# Mutating a minibinder against a HicB family antitoxin

Our target was a type II toxin-antitoxin system HicB family antitoxin from Chloroflexota, possibly a single domain of it.

Target sequence: MQATPRKLTCYIKKTQSNPETWEGFCVEIDVPAIGDSYEDVVSTLYEAVDNYINYVYERQPEDEQLLLYRPMSGSDALKLMIQERVLQHLPFSRLQIRKVFINAEKGLPAQLDPQYTQLCFVCRKYRDVGLFDLYQSSNTSYAWYDTACHLCKQAGKA

Starting minibinder: NEEEAIDFDLLFDDDDDDDDGKVSSNEAKVMKIILENIDKFDPETRADVMNFIADRFGSEEIEEKVAAAKTYEEKKKILKEEVEKIIKEAEQ

Predicted starting complex, target first:
Amino acid sequence: MQATPRKLTCYIKKTQSNPETWEGFCVEIDVPAIGDSYEDVVSTLYEAVDNYINYVYERQPEDEQLLLYRPMSGSDALKLMIQERVLQHLPFSRLQIRKVFINAEKGLPAQLDPQYTQLCFVCRKYRDVGLFDLYQSSNTSYAWYDTACHLCKQAGKA
Amino acid sequence: NEEEAIDFDLLFDDDDDDDDGKVSSNEAKVMKIILENIDKFDPETRADVMNFIADRFGSEEIEEKVAAAKTYEEKKKILKEEVEKIIKEAEQ
């Protein structure tokens, strides 16, 4: 019996042609997530991951290996990696994409994996996670960091 | 310059069904910008990006030229030249 993915590589992207639209992606479990805010898309992504993992464990244990890992195409995963590592850092880029790790395990809700640094969507720099407010849903264990770092919030930019 | 802001979110969309598998002029312009700025990234990122660009052309000739190149700078030059060809043809 193979273990569930414990650490999932996710991307949260703010769509530039639609600045109020947010997209969420998970490399290892190809599930859709769209929202009108960062909170909405992150919550949708958590729920989609949990729903998929619960479905696999409850209904198809004999196909577990095939169903536990349903990755996006290698091409799509590479595009997200290039967007996150390269394109958003180019001169005059308006691309805003944050890489997030989520831990998933049978019988437990998906949880934010600890990170050291992350992108601030306002100043577009990687900042220590201690410079962000951490929020949690009132009725779930889902957690996420603020999109703007404390420096930007104190300057009135967020 | 803020007036030159670029929305990379809309590029490299493999799900475009009208795409005949060829690199569009818009994709080529993005690739050009990537290749002009790639030196500032770490070697692993450079390699991943250049492999992605080479694979995107879908041309055995280009892939063979890149594979035969012995240096990073030679590989980059080959890809820049191919990107420029596409941009020039679109301007016709």

Every structure and binding outcome here came from computational prediction, and none was measured.

## 1. F8Y

With the starting design as our baseline, F8Y raised predicted affinity. Phe8, in the binder's first helix, lay against the target's Leu87, Leu90 and Ser93. Tyrosine kept that packing and added a hydrogen bond to the backbone of target Pro91. The new hydroxyl probably explained the gain, although binder Phe12 lost a backbone hydrogen bond to target Lys79. This variant became the parent sequence.

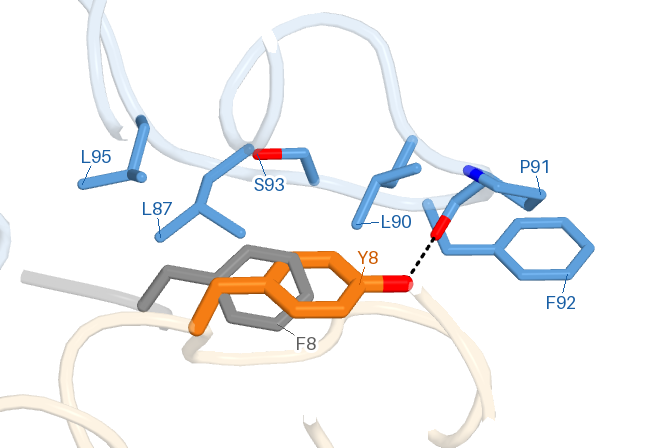
F8Y beside target Leu87, Leu90, Pro91 and Ser93, with the old side chain in gray, the new one in orange and target residues in blue. Throughout, dashed lines are the polar contacts of just the one model drawn; the text follows the consensus of the predictions, so the two can differ.

## 2. E3L

E3L, when placed in the parent sequence, left predicted binding about where it was. Glu3, in the binder's opening loop, had no stable partner, whereas leucine reached target Phe92. But binder Ile6 lost its packing and backbone hydrogen bond with that same phenylalanine, so we may simply have traded one grip for another. The parent stayed.

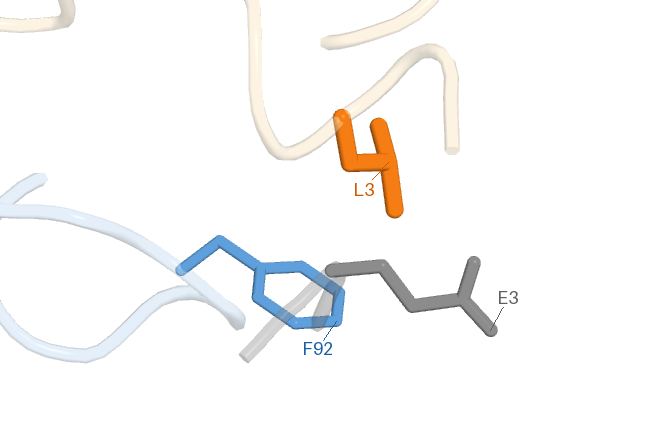
E3L near target Phe92, with the old binder laid onto the new pose.

## 3. I33T and N37Y

Predicted binding after I33T and N37Y was much the same. Both sat in the binder's second helix. Threonine rested on target Leu90, which Ile33 had only grazed, and tyrosine met target Leu90 and Pro91 just as Asn37 had. The bigger ring found no new partner, and we kept neither mutation.

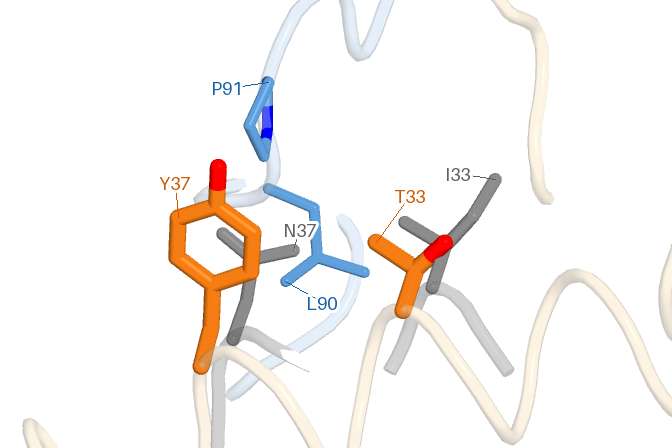
I33T and N37Y beside target Leu90 and Pro91.

## 4. D48L

Next we compared D48L with the parent sequence, and the computed outcome was positive for binding. Here, in the binder's third helix, both aspartate and leucine leaned on target Met81. So why the gain? The contacts alone did not say, but a hydrocarbon side chain plausibly suited methionine better than a carboxylate, which is costly to shield from water. D48L joined the parent.

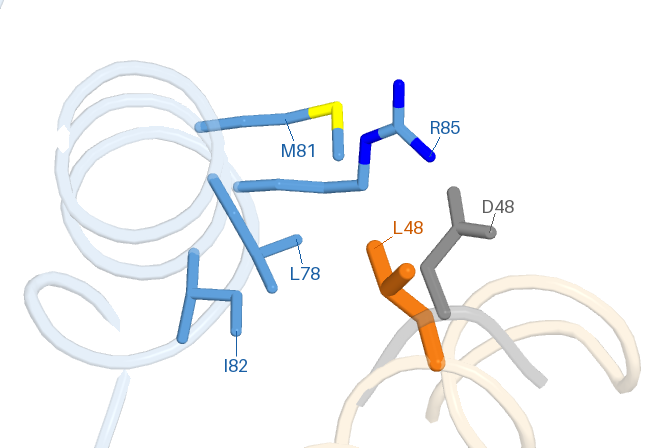
D48L among target Leu78, Met81, Ile82 and Arg85.

## 5. A54V

For a binder taking on A54V, the predicted result was essentially no change in binding. Neither alanine nor valine at this third-helix position made lasting contact with the target. A little extra packing appeared elsewhere without any clear benefit, and Ala54 remained.

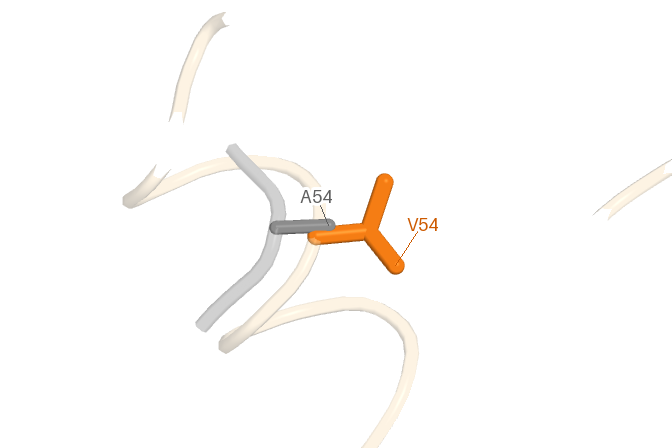
A54V, with no target residue close enough to be drawn.

## 6. A5Q and I34L

We introduced A5Q and I34L, and what we got was a steep decline in predicted binding. In the binder's opening loop, Ala5 had brushed target Phe92, while glutamine lay against target Arg94. In the second helix, Ile34 had covered target Leu87 and Leu90; leucine kept Leu87 but exchanged Leu90 for Ile82 and Val86.

Binder Tyr8 also lost its hydrogen bond to target Pro91. Perhaps leucine's different branching disturbed the fit, but we could not separate the two mutations. Both were dropped.

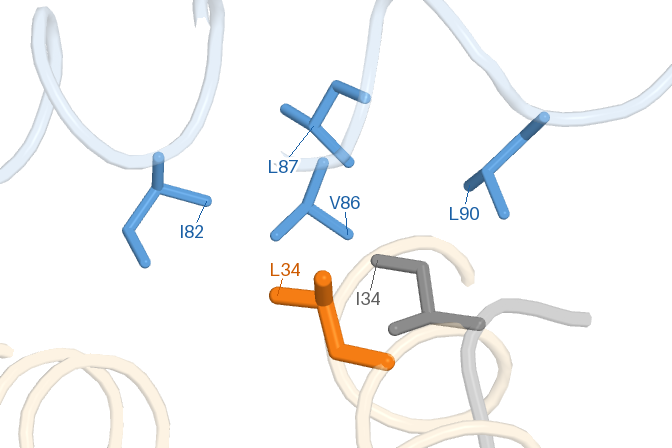
I34L among target Ile82, Val86, Leu87 and Leu90.

## 7. K40L and F41L

Relative to the parent sequence, K40L and F41L sharply lowered predicted affinity. Both lay in the loop between the binder's second and third helices. Lys40 had hydrogen-bonded to the backbone of target His89, which a leucine side chain cannot do. Phe41 had spanned target Val86, His89 and Leu90, and its replacement held only Val86. Either loss could have mattered, and the parent stood.

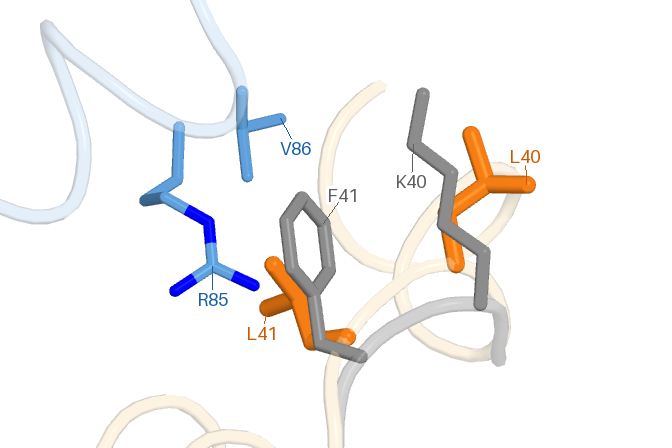
K40L and F41L near target Arg85 and Val86, with the old binder laid onto the new pose.

## 8. F12V

Placing F12V in the parent sequence hardly shifted predicted binding. Phe12, in the binder's first helix, touched target Lys79, Gln83 and Leu87. The shorter valine no longer reached Leu87, and binder Asp9 lost its hydrogen bond to Gln83. Those contacts seemed dispensable in this background, but with nothing gained, Phe12 stayed.

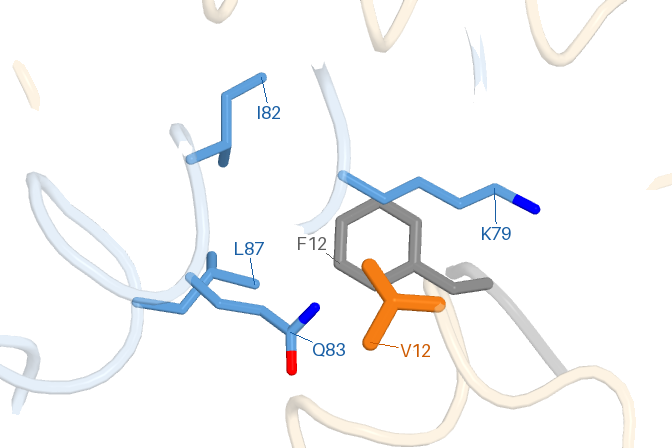
F12V beside target Lys79, Ile82, Gln83 and Leu87.

## 9. Y8F

Binding after Y8F was predicted to be weaker. This undid our first mutation: the binder's ring still sat against target Leu87, Leu90 and Ser93, but the hydrogen bond to target Pro91 disappeared, along with some packing by binder Glu4 and Phe12. Having now gone in both directions, we had good reason to think the hydroxyl mattered. We retained Tyr8.

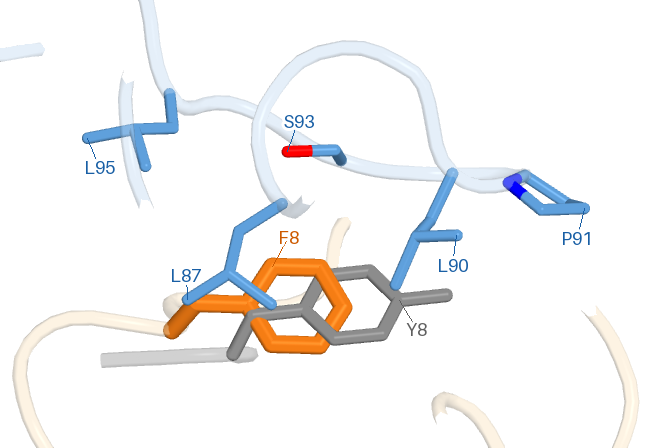
Y8F beside target Leu87, Leu90, Pro91 and Ser93.

## 10. N1S and T45A

We then set N1S and T45A against the parent sequence, and the computed outcome favored binding. At the binder's tip, serine gave up Asn1's glancing contact with target Phe92. In the third helix, Thr45 had pressed on target Arg85, whereas alanine only skimmed Arg85 and Val86.

Meanwhile, binder Val49 gained packing against target Ile82. A smaller residue may have let the helix settle, though neither mutation was tested alone. Both went into the parent.

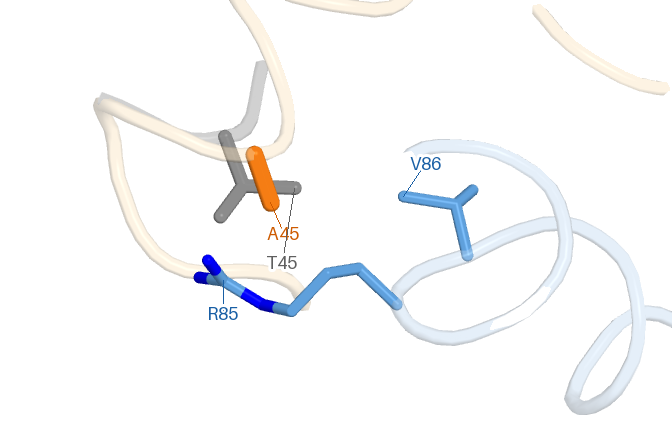
T45A next to target Arg85 and Val86.

## 11. D16F and F41L

When the binder took on D16F and F41L, the result was a large predicted loss of binding. Binder loop position 16 had no regular target partner with either side chain. Leu41 again kept target Val86 while losing His89 and Leu90. Notice that binder Lys40, though unchanged, also lost its hydrogen bond to His89. Suspicion fell on F41L, and we adopted neither mutation.

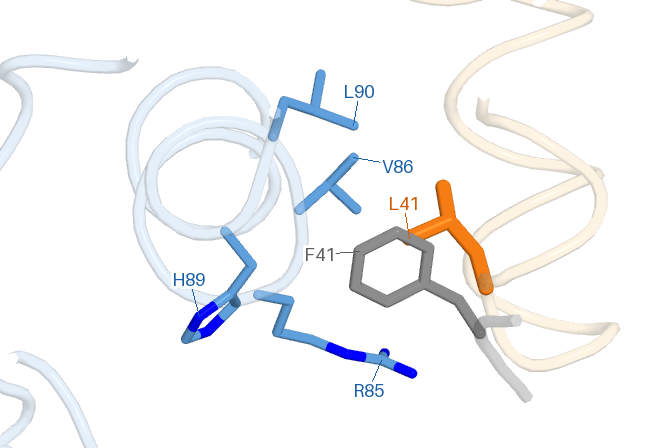
F41L near target Arg85, Val86, His89 and Leu90.

## 12. D55M

Introducing D55M gave us no real shift in predicted binding. Like D48L, it replaced an aspartate in the binder's third helix with a hydrophobic residue. Here, however, neither side chain engaged the target, so methionine presumably had nothing to pack against. The parent was unchanged.

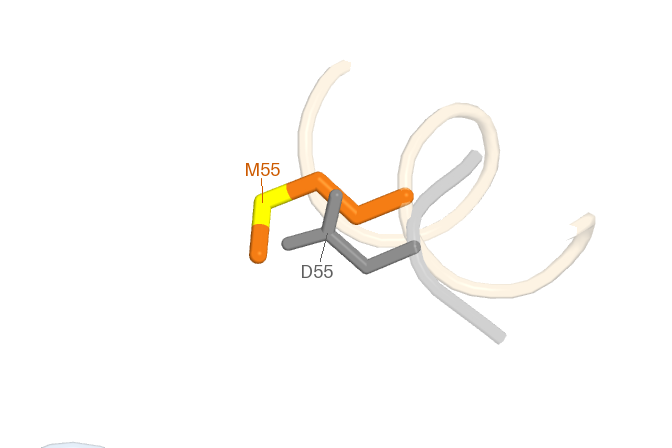
D55M, with no target residue near enough to be shown.

## 13. E4S and I6S

Taking the parent sequence as the baseline, E4S and I6S lowered predicted affinity. Glu4 and Ile6, in the binder's opening loop, had both rested on target Phe92, and Ile6 had also formed a backbone-to-backbone hydrogen bond with it. Neither serine held on, and binder Asp9 lost its salt bridge to target Lys13. Small polar side chains probably offered too little surface to keep the loop against the ring. We discarded the pair.

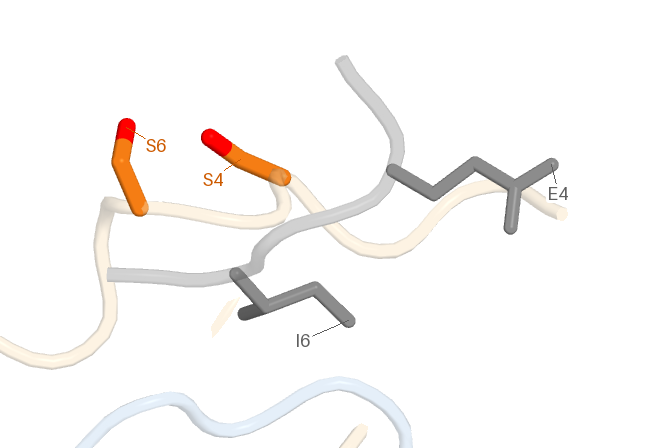
E4S and I6S, with the old binder laid onto the new pose and no target residue close enough to be drawn.

## 14. F12V and D42S

F12V and D42S, placed together in the parent sequence, shifted predicted binding very unfavorably. Binder Phe12 had contacted target Lys79, Gln83 and Leu87, while Asp42, in the loop before the binder's third helix, had formed a salt bridge with target Arg85. The variant could not be placed reliably on the target, so we had no new contacts to interpret.

Since F12V had been tolerated earlier, removing the charge at 42 was a natural suspect. But the parent had changed since then, and the combination could also have been responsible. Neither mutation was kept.

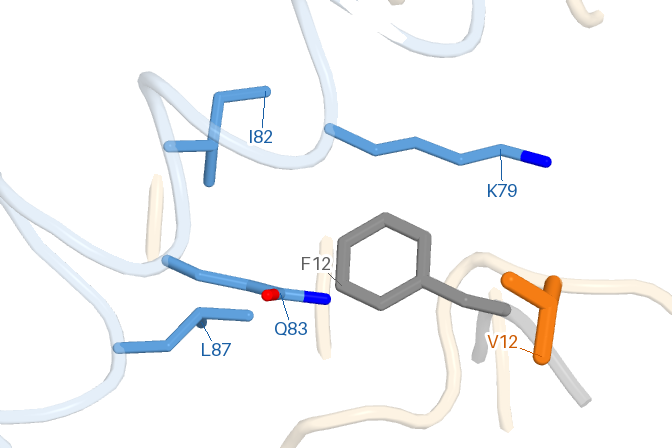
F12V with target Lys79, Ile82, Gln83 and Leu87.

## 15. F41L

Predicted binding after F41L alone was far weaker. Once more, leucine in this binder loop held target Val86 but not His89 or Leu90, and binder Lys40 lost its hydrogen bond to His89. This mutation was therefore sufficient for a large loss. The broad, flat ring apparently both covered the patch and helped position its neighbor. Phe41 stayed.

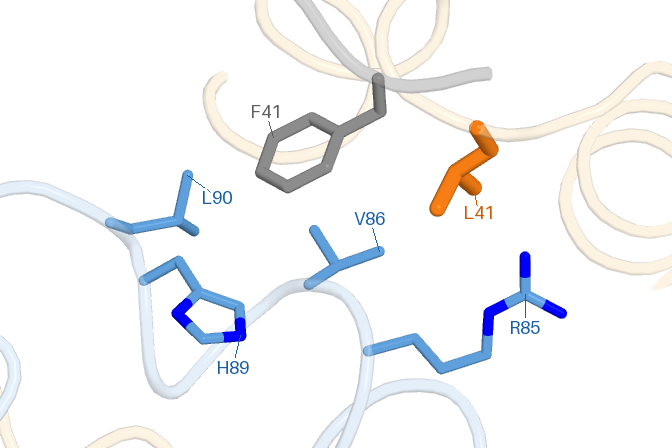
F41L alongside target Arg85, Val86, His89 and Leu90.

## 16. I38L and F41A

Comparing I38L and F41A with the parent sequence, we found a computed outcome that was negative for binding. Binder loop residue 38 only grazed target Val86, before and after. Ala41 scarcely reached Val86 and lost target His89 and Leu90, and the hydrogen bond from binder Lys40 vanished again.

Losing the ring was the likely cause. Yet the decline was milder than with leucine, so size alone could not account for it, and the contacts did not explain the difference. We left the parent alone.

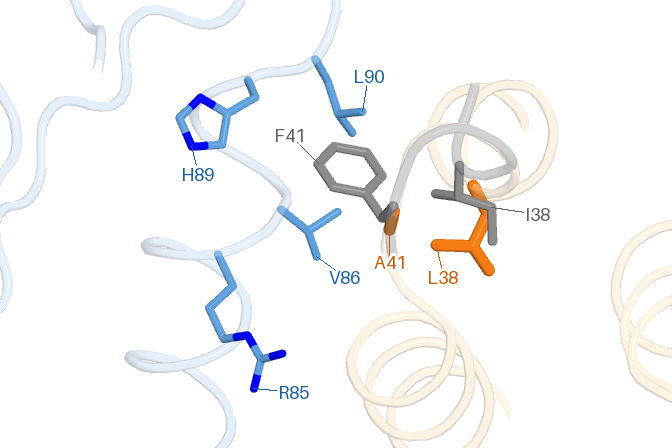
I38L and F41A near target Arg85, Val86, His89 and Leu90.

## 17. Y8E and F12W

Giving the binder Y8E and F12W resulted in a heavy predicted loss of binding. In the first helix, Glu8 abandoned all of tyrosine's contacts, including the hydrogen bond to target Pro91, and lay against target Gln83 and Leu95 instead. Trp12 kept target Lys79 but lost Gln83 and Leu87, and binder Asp9 lost its polar links to target Lys13 and Gln83.

A carboxylate probably suited the leucine-rich patch poorly, and tryptophan may have been too bulky, but we could not apportion the loss. Neither was carried forward.

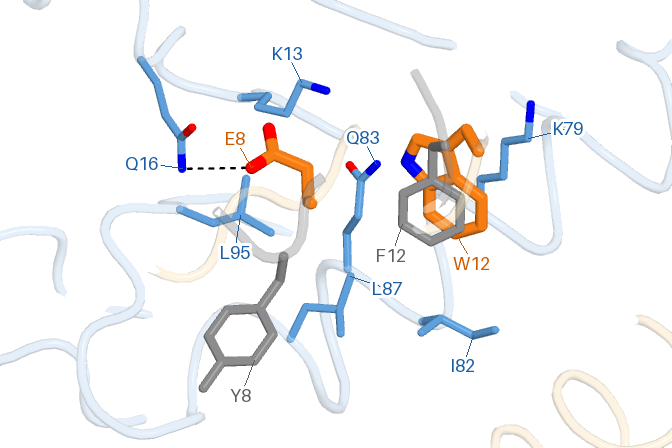
Y8E and F12W among target Lys79, Gln83, Leu87 and Leu95.

## What this target wants from a binder

Our best design carried N1S, F8Y, T45A and D48L. It was predicted to bind far better than the starting design, with a confidently modelled interface.

Final sequence: SEEEAIDYDLLFDDDDDDDDGKVSSNEAKVMKIILENIDKFDPEARALVMNFIADRFGSEEIEEKVAAAKTYEEKKKILKEEVEKIIKEAEQ

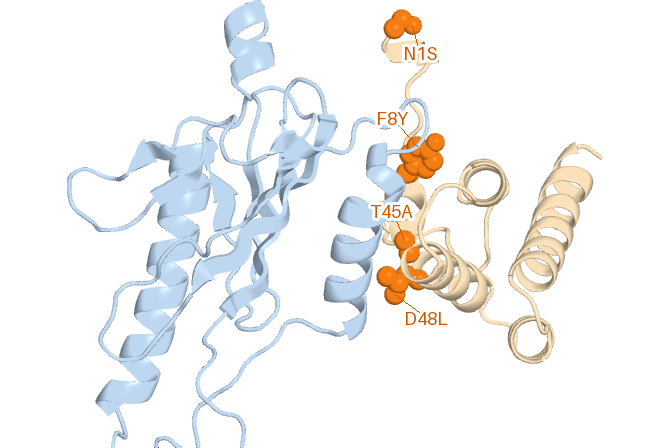
The whole final complex, with the target in pale blue, the binder in pale orange and side chains that differ from the start as orange spheres.

So what did the predictions favor? Above all, they favored aromatic rings on the target's largely hydrophobic stretch from Val86 to Pro91. Binder position 8 did best with tyrosine, packing against leucines while hydrogen-bonding to the backbone. Position 41 did best with phenylalanine, which covered target Val86, His89 and Leu90 and appeared to support the hydrogen bond from binder Lys40.

Along the binder's third helix, they favored leucine at 48 against target Met81, with Val49 and Phe52 on target Ile82. Alanine at 45 was favored too, though only tested alongside N1S. Paired mutations also suggested keeping binder Glu4 and Ile6 on target Phe92, Ile34 on target Leu87 and Leu90, and Asp42 opposite target Arg85. Binder position 12 tolerated valine in one background.

The changes to avoid, according to these predictions, were removing the ring at 41, removing the hydroxyl at 8 and, less certainly, putting a charge at 8 or shrinking the opening loop's contacts to serines. Extra hydrophobic bulk at 54 or 55, away from the target, brought no predicted benefit.